# Changes to a nanobody against an AsnC family protein

The target, an AsnC family protein: MEKERIICGYHTLINWDNTSEEKVSALIEVKVTPQRGMGFDKLAERIYQYSEVNALYLMAGGFDFMVIIEGKTMRQVAQFVSDKLAPLDSVLSTATHFVLKKYKDHGTVLSDEIQDERMLITP

The starting nanobody, numbered sequentially along its chain: EVQLQASGGGLVQAGGSLRLSCAASRSILNLYLMGWYRQAPGKQRELVASIFDDGETDYPDSVKGRFAISRDNAENTVYLQMNSLKPEDTAVYYCNTMTRNMRDFWGQGTQVTVSS

This is the structural model for those sequences.
Amino acid sequence: MEKERIICGYHTLINWDNTSEEKVSALIEVKVTPQRGMGFDKLAERIYQYSEVNALYLMAGGFDFMVIIEGKTMRQVAQFVSDKLAPLDSVLSTATHFVLKKYKDHGTVLSDEIQDERMLITP
Amino acid sequence: EVQLQASGGGLVQAGGSLRLSCAASRSILNLYLMGWYRQAPGKQRELVASIFDDGETDYPDSVKGRFAISRDNAENTVYLQMNSLKPEDTAVYYCNTMTRNMRDFWGQGTQVTVSS
Repeated sequence: MEKERIICGYHTLINWDNTSEEKVSALIEVKVTPQRGMGFDKLAERIYQYSEVNALYLMAGGFDFMVIIEGKTMRQVAQFVSDKLAPLDSVLSTATHFVLKKYKDHGTVLSDEIQDERMLITP
Repeated sequence: EVQLQASGGGLVQAGGSLRLSCAASRSILNLYLMGWYRQAPGKQRELVASIFDDGETDYPDSVKGRFAISRDNAENTVYLQMNSLKPEDTAVYYCNTMTRNMRDFWGQGTQVTVSS
């Protein structure tokens, strides 16, 4: 599986809401100029090399990339956009959305609601 | 939507000064972050100054101490004072803003040329 790149990695999913750490997630819509050939892939390569970038997706629809980053404050996210994304010639516009609460992430429920264990049903 | 109009570019000798203006179509009190960028031919666009709604500013090392960003809320205008200009400062200068909804908008560029 790993040699065939079917399994590309392993990572620990942490519910930071259950810690004293304050982490902010942002989802950044990026619109770019029309691209030819390998243009999207080359631009993506520029973007995902920034250590702030947790995930980068090429999107269908009204914008071209979704960038997911971790930052401490709205100001730090704005600084990333202004320092790292806005200078890219192909970037026409961005729109940033802060995550207020994560209910489920990568298939794992992150809610801090207490569940009645008797209600956990296996088939 | 915010429309931005940059002006004040021109030709200046090395060591000289210029002041750029960026007029906004709405009150700049509703804008979260305003910035100046520049792009020389064949080079990537770079941030040269930014100012937050509370007045906090930031500059890259290449212009720190020479450039100053400021704003005039009554005129809905952001300024870039450029002192001790060098030939390598020659570029098209653009202003940019990020609204409180975290959406960005660009102005048209103004040419700055610094002769040696």

Structures and outcomes alike came from computer prediction, not from an assay.

## Design 1: p.Gly55Asp

Binder Gly55, in CDR2, had no lasting contact with the target. Changing it to aspartate was predicted to be harmless, so the starting nanobody remained the reference, meaning the best design so far. Asp55 found no partner either, which probably explained the indifference.

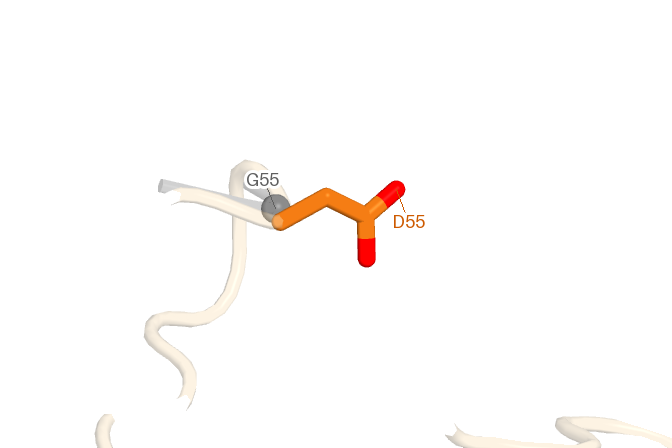
The p.Gly55Asp site, with the old side chain gray and the new one orange; target residues, blue in close-ups, are too distant to appear here. Throughout, dashed lines are the polar contacts of just the one model drawn; some don't hold up in repeat predictions, and the text doesn't count them.

## Design 2: p.Leu33Ile + p.Asp104Ser

In CDR1, Leu33 rested on target Ala78. In CDR3, Asp104 lay against the target's Ser93 and Thr94, pairing backbones with Thr94 and making further hydrogen bonds to it. Together the changes were predicted to be very harmful and were dropped. No reliable binding arrangement emerged, and neither change could be singled out.

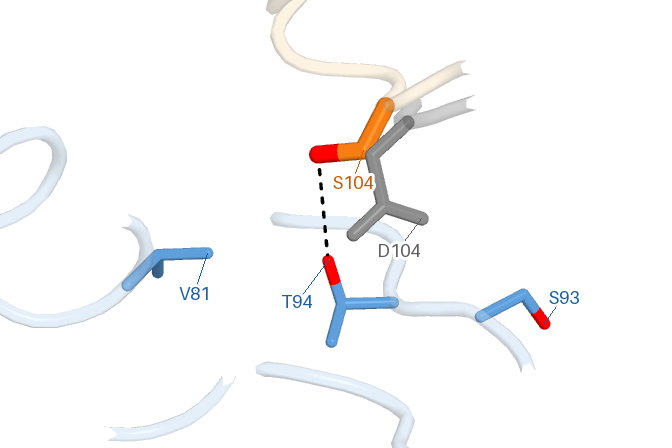
The p.Asp104Ser change beside target Val81, Ser93 and Thr94.

## Design 3: p.Asp104His

Binder Asp104, the hydrogen-bonding partner of target Thr94, was now changed alone. Histidine was predicted to be harmful and was not kept. The nanobody's placement was uncertain, but an imidazole ring may have been too bulky so close to the target's strand.

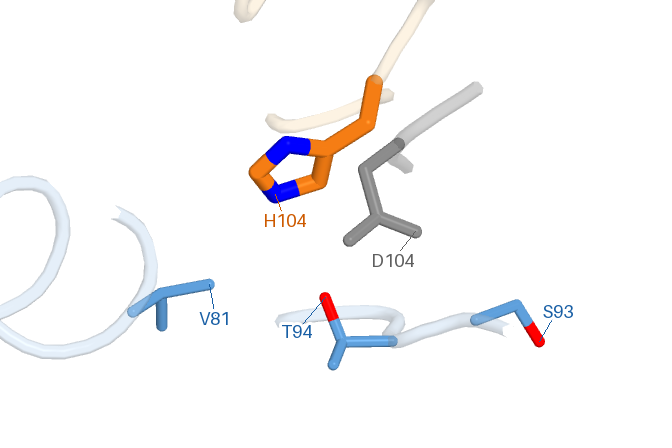
The p.Asp104His change with target Val81, Ser93 and Thr94.

## Design 4: p.Asp58Asn + p.Met98Ile

Asp58 in CDR2 sat near another negative charge, target Asp83, while Met98 in CDR3 covered Ala78 and Val81 on the target's helix. The pair was predicted to be helpful, and this design became the reference.

Asn58 only grazed target Gln79 and Asp83, Ile98 kept the methionine's partners, and framework Tyr37 gained a hydrogen bond to target Ser82. Relief of charge repulsion, a less flexible hydrophobic side chain, or both could have accounted for the gain.

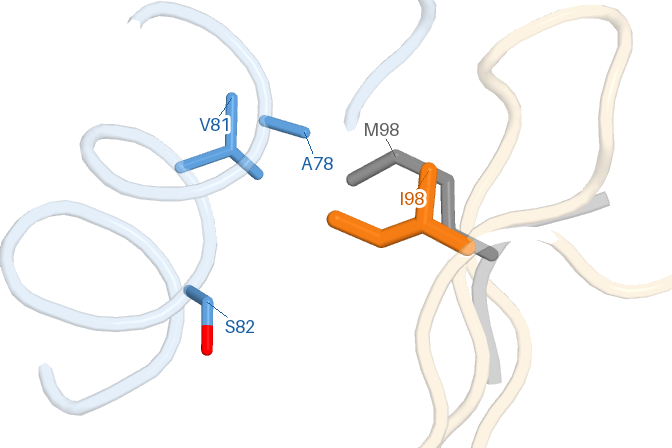
The p.Met98Ile change with target Ala78, Val81 and Ser82.

## Design 5: p.Tyr32Lys + p.Asp53His

Tyr32 in CDR1 leaned on target Ala78, and Asp53 in CDR2 brushed target Arg75. This combination was predicted to be very harmful, and the reference stood. The complex was too uncertain to interpret, though trading an aromatic ring for a positive charge near that arginine was a plausible cost.

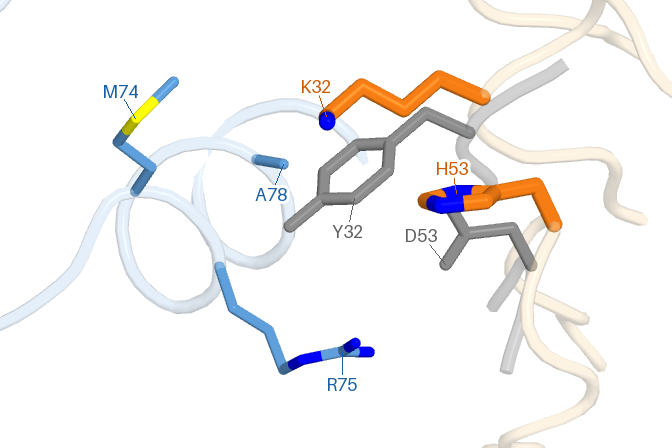
The p.Tyr32Lys + p.Asp53His changes with target Met74, Arg75 and Ala78.

## Design 6: p.Met102Ser + p.Asp104Thr

Met102 in CDR3 nestled among target Ala78, Thr96 and Phe98 and paired backbones with Thr96, while binder Asp104 bonded to target Thr94. Predicted to be severely harmful, the design was set aside. It gave no dependable pose. Serine could hardly have filled the methionine's hydrophobic space, but that change was not tested alone.

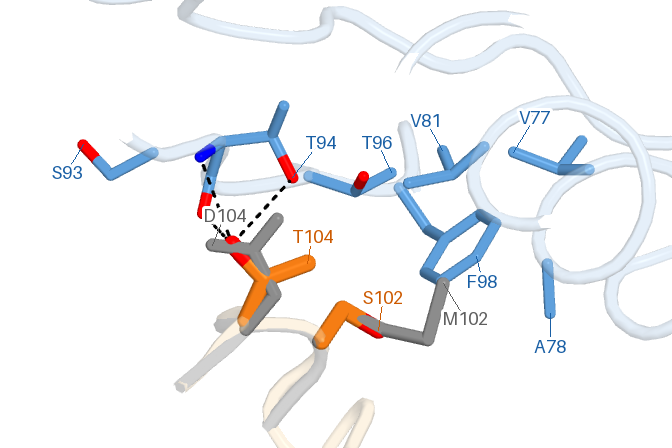
The p.Met102Ser + p.Asp104Thr changes among target residues including Ala78, Thr94, Thr96 and Phe98.

## Design 7: p.Tyr32His

Histidine replaced binder Tyr32 over target Ala78. This change alone was predicted to be very harmful and was discarded. The nanobody no longer had a well-defined position, suggesting that a smaller, more polar ring could not supply the tyrosine's packing surface.

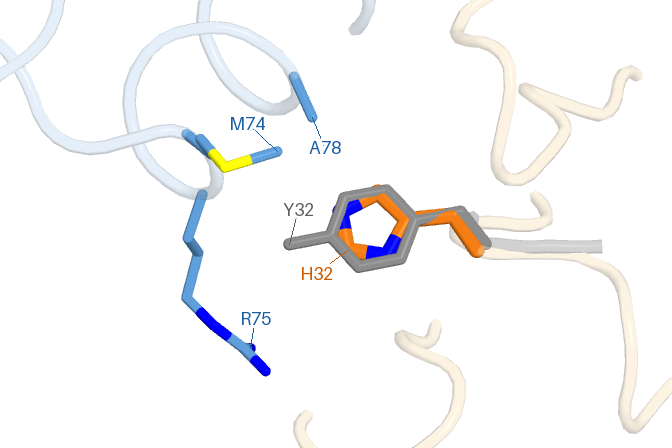
The p.Tyr32His change beside target Met74, Arg75 and Ala78.

## Design 8: p.Tyr32Arg + p.Phe52Tyr

Binder Tyr32 contacted target Ala78, and Phe52 in CDR2 lay against target Arg75. Changing both was predicted to be very harmful, so neither change was kept. No trustworthy contacts could be read. Loss of Tyr32 fitted the earlier results as an explanation, leaving the effect of the added hydroxyl at position 52 unknown.

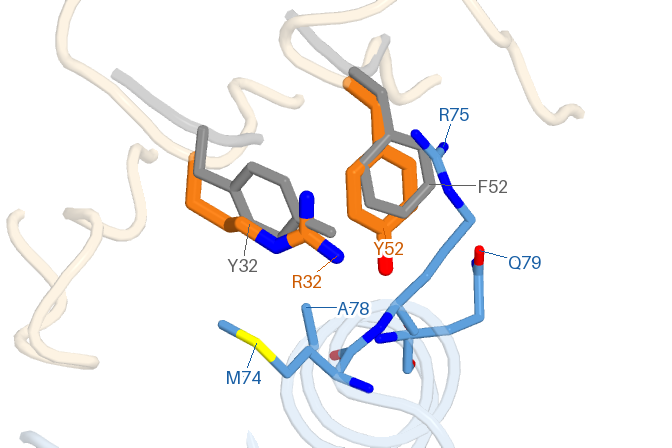
The p.Tyr32Arg + p.Phe52Tyr variant laid onto the earlier design's pose, with target Met74, Arg75, Ala78 and Gln79.

## Design 9: p.Glu56Gln + p.Asn58Arg

In CDR2, Glu56 formed a salt bridge with target Arg75, and Asn58 skimmed target Gln79 and Asp83. The changes were predicted to be harmless, without displacing the reference.

Gln56 hydrogen-bonded to target Arg75, while Arg58 lay along target Gln79 and formed a salt bridge with Asp83. One ion pair may have compensated for the other, or neither may have mattered much.

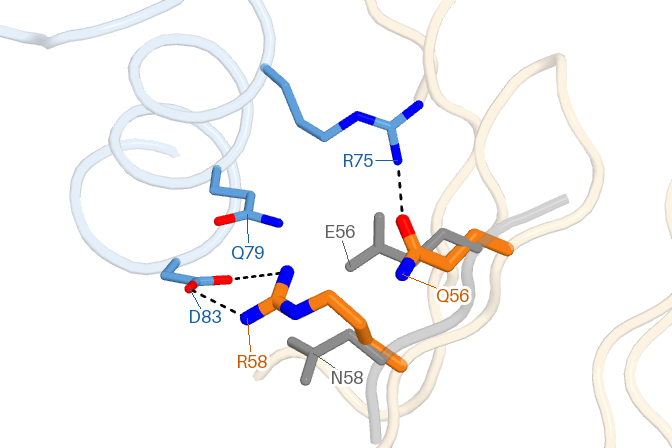
The p.Glu56Gln + p.Asn58Arg changes with target Arg75, Gln79 and Asp83.

## Design 10: p.Glu56Met

Binder Glu56, ion-paired with target Arg75, became an uncharged methionine. This was predicted to be harmless, and the reference kept its glutamate. Met56 made only glancing contact with the arginine, so the salt bridge appeared dispensable, perhaps because binder Asp54 also offered a countercharge.

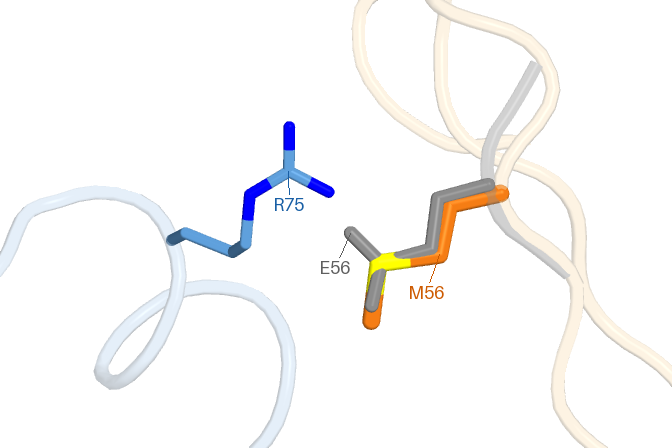
The p.Glu56Met change beside target Arg75.

## Design 11: p.Ile98Thr + p.Asn101Lys

Within CDR3, Ile98 covered target Ala78 and Val81, and Asn101 lightly touched target Thr96. The design was predicted to be highly harmful and went no further. Its binding geometry was unresolved. A smaller, polar residue on the hydrophobic patch was a possible cause, as was the added positive charge.

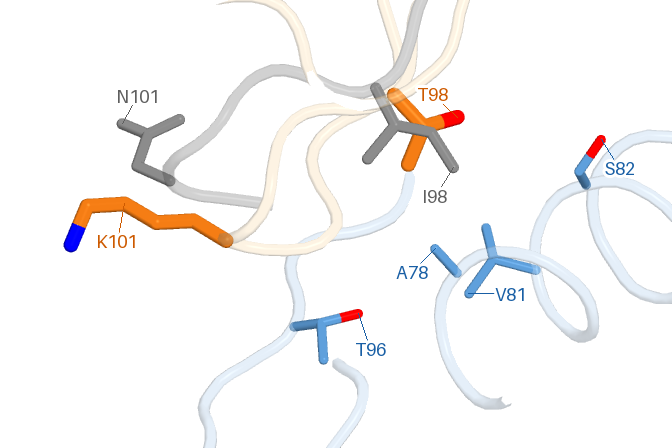
The p.Ile98Thr + p.Asn101Lys variant laid onto the earlier design's pose, with target Ala78, Val81, Ser82 and Thr96.

## Design 12: p.Arg103Asn

Arg103 in CDR3 rested on Ala95 of the target's strand. Shortening it to asparagine was predicted to be harmful, and arginine stayed. Asn103 scarcely reached target Thr94 and Ala95, and framework Gln44 lost its hydrogen bond to target Arg46. The long aliphatic stem of Arg103 probably provided packing that asparagine could not.

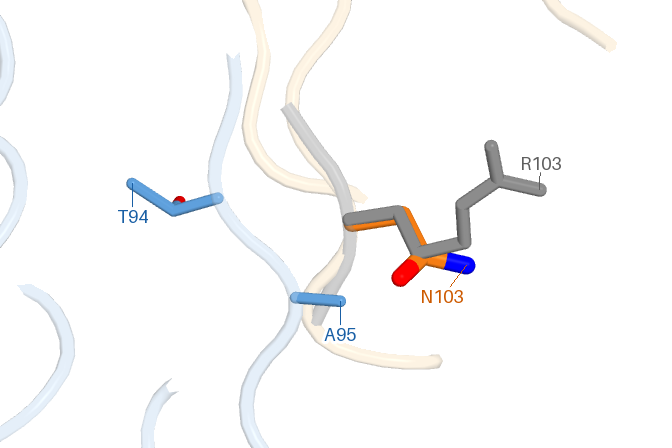
The p.Arg103Asn change with target Thr94 and Ala95.

## Design 13: p.Phe52Glu + p.Glu56Tyr

Binder Phe52 and Glu56 both engaged target Arg75, through packing and a salt bridge respectively. Their replacement was predicted to be very harmful and was rejected. No convincing complex formed in the model. Since position 56 had tolerated other residues, loss of the Phe52 ring seemed the likelier cause, though the new tyrosine could have contributed.

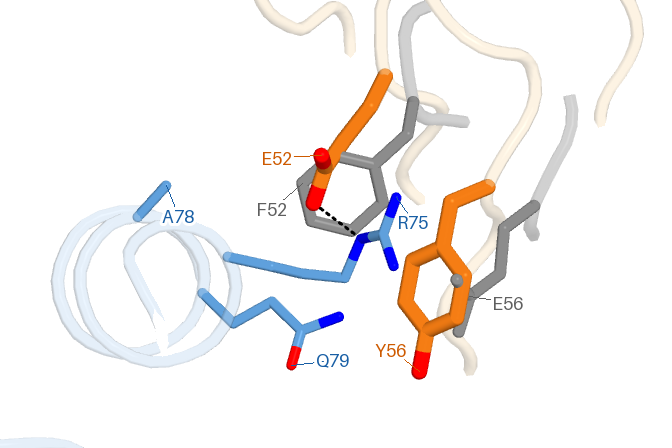
The p.Phe52Glu + p.Glu56Tyr changes with target Arg75, Ala78 and Gln79.

## Design 14: p.Leu33Ser + p.Ile98Gln

Binder Leu33 and Ile98 converged on target Ala78, with Ile98 also reaching Val81. Making both polar was predicted to be very harmful, and the reference was retained. The pose was indeterminate, but serine and glutamine were presumably poor partners for side chains that offered no hydrogen bonds.

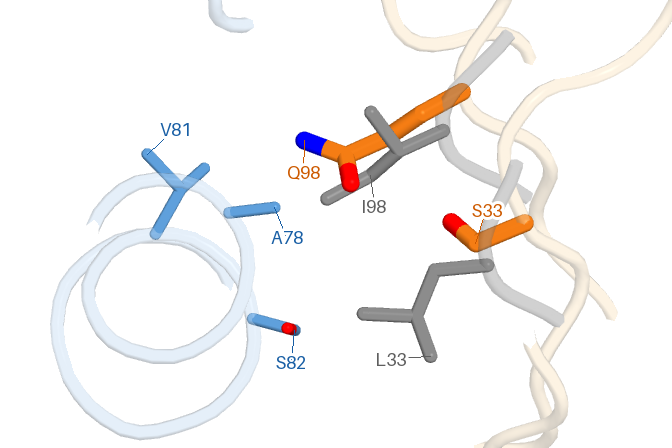
The p.Leu33Ser + p.Ile98Gln changes with target Ala78, Val81 and Ser82.

## Design 15: p.Asp104Thr

Binder Asp104, which lay against target Ser93 and bonded to Thr94, became threonine, this time with binder Met102 intact. The change was predicted to be helpful and entered the reference.

Thr104 preserved the hydrogen bonds to target Thr94 while packing less, so contacts alone did not explain the gain. Threonine's preference for extended backbones may have favored strand pairing. The result also pointed to p.Met102Ser as the likely liability in design 6.

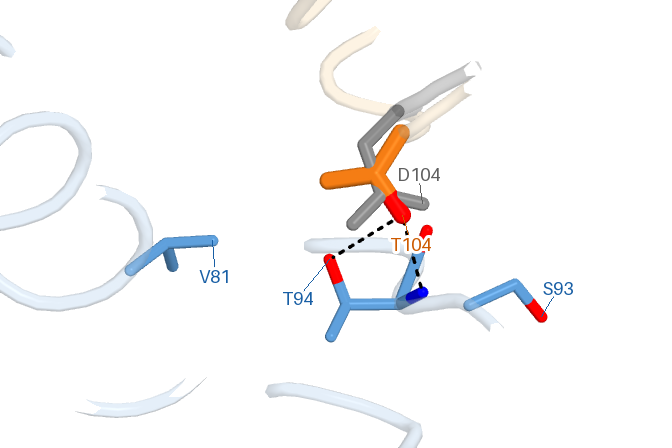
The p.Asp104Thr change beside target Val81, Ser93 and Thr94.

## Design 16: p.Ile98Val

Binder Ile98, spanning target Ala78 and Val81, was trimmed by one carbon. Valine was predicted to be harmful, so isoleucine remained. Val98 retained only a faint contact with target Val81, implying that this position needed reach as well as hydrophobicity.

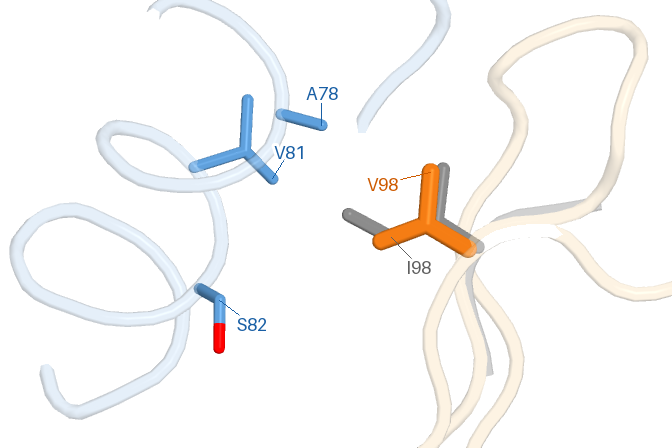
The p.Ile98Val change with target Ala78, Val81 and Ser82.

## Design 17: p.Phe52Trp + p.Thr104Ser

Binder Phe52 lay against target Arg75, and binder Thr104 hydrogen-bonded to target Thr94. The pair of changes was predicted to be harmless but was not carried forward.

Trp52 spread across target Arg75, Ala78 and Gln79, while binder Leu33 lost its contact with Ala78, possibly an even trade. Ser104 kept the threonine's hydrogen bonds. That cast suspicion on p.Leu33Ile in design 2, although the surrounding sequence differed.

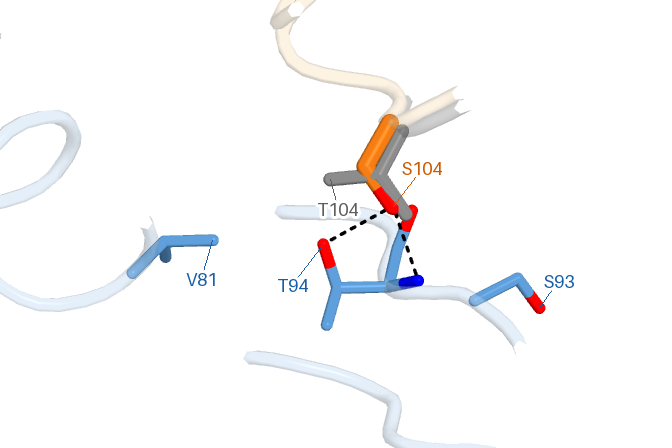
The p.Thr104Ser change with target Val81, Ser93 and Thr94.

## Design 18: p.Ile28Leu + p.Asn101Asp

Ile28 in CDR1 had no persistent target contact, and Asn101 in CDR3 just reached target Thr96. Together the changes were predicted to be helpful, making this design the reference. Leu28 still had no partner and Asp101 remained marginal, so the contacts offered no explanation, and neither change could be credited alone.

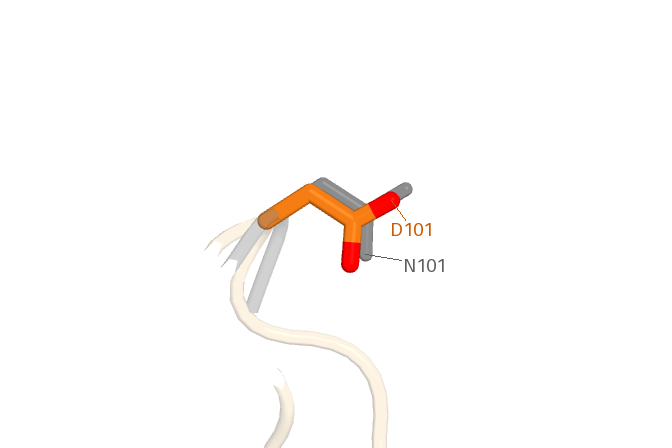
The p.Asn101Asp change, with no target residue near enough to be drawn.

## Design 19: p.Asp53Glu + p.Asn96Ile

Asp53 in CDR2 grazed target Arg75, and Asn96 in CDR3 grazed target Ala86. The design was predicted to be very harmful and was not adopted.

Glu53 did form a salt bridge with target Arg75, binder Leu33 reached target Ser82, and framework Trp106 reached target Val91 and Leu92. However, binder Tyr32 and Met102 lost their packing against target Met74, and binder Tyr37 lost a hydrogen bond to target Ser82. The nanobody may have shifted, giving up more valuable contacts than it gained.

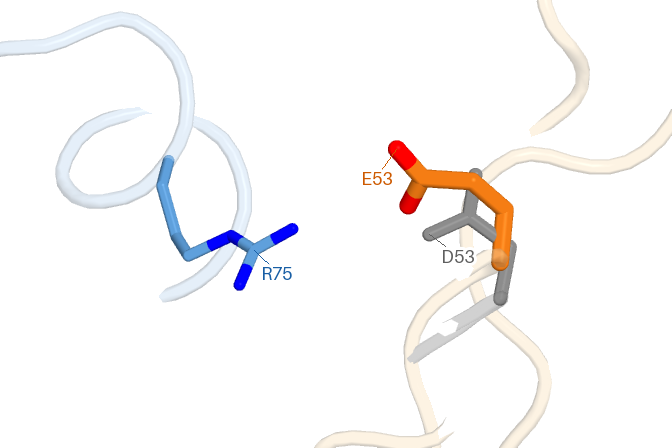
The p.Asp53Glu change beside target Arg75.

## The final design: p.Ile28Leu + p.Asp58Asn + p.Met98Ile + p.Asn101Asp + p.Asp104Thr

Design 18 was the best overall, combining its own changes with those of designs 4 and 15. Relative to the start, the set was predicted to be very helpful, although the modelled interface was only moderately confident.

Its sequence: EVQLQASGGGLVQAGGSLRLSCAASRSLLNLYLMGWYRQAPGKQRELVASIFDDGETNYPDSVKGRFAISRDNAENTVYLQMNSLKPEDTAVYYCNTITRDMRTFWGQGTQVTVSS

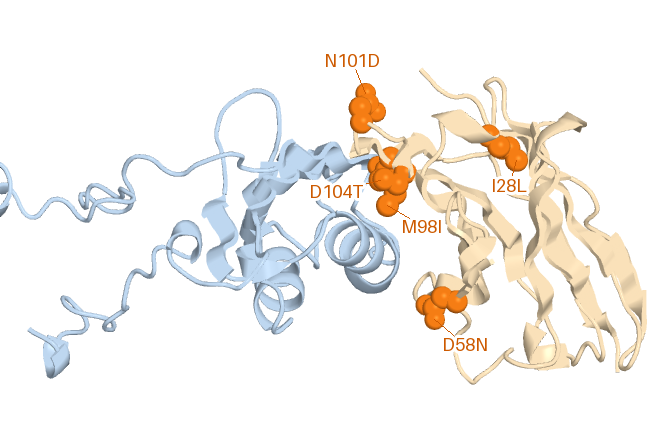
The final complex, with the target pale blue, the binder pale orange and side chains that differ from the start as orange spheres.

## What this target wanted from a binder

The predictions favored hydrophobic cover for the target's helix around Met74, Ala78 and Val81, supplied by binder Tyr32, Leu33, Ile98 and Met102. Single changes supported tyrosine over histidine at position 32 and isoleucine over valine at 98. The case for Leu33 and Met102 rested on paired changes, but every design that made any of these positions more polar fared far worse.

Along the target's strand, the models favored CDR3 pairing backbones with Thr94 and Thr96. Binder position 104 suited a small hydrogen-bonding residue, with threonine preferred to aspartate and histidine one to avoid, while 103 did better with a long arginine than with asparagine. Framework Tyr37, Gln39, Arg45 and Trp106 contacted the target from Ser82 to Asp89, but were never varied.

Around target Arg75, the predictions favored keeping an aromatic residue at binder position 52, either phenylalanine or, apparently, tryptophan. Binder Asp54 kept its salt bridge but went untested, whereas positions 55, 56 and 58 accepted substitutions. Adding a salt bridge did not ensure a better prediction, so the computed results favored protecting the hydrophobic cover and strand pairing first, and adjusting peripheral charges afterward.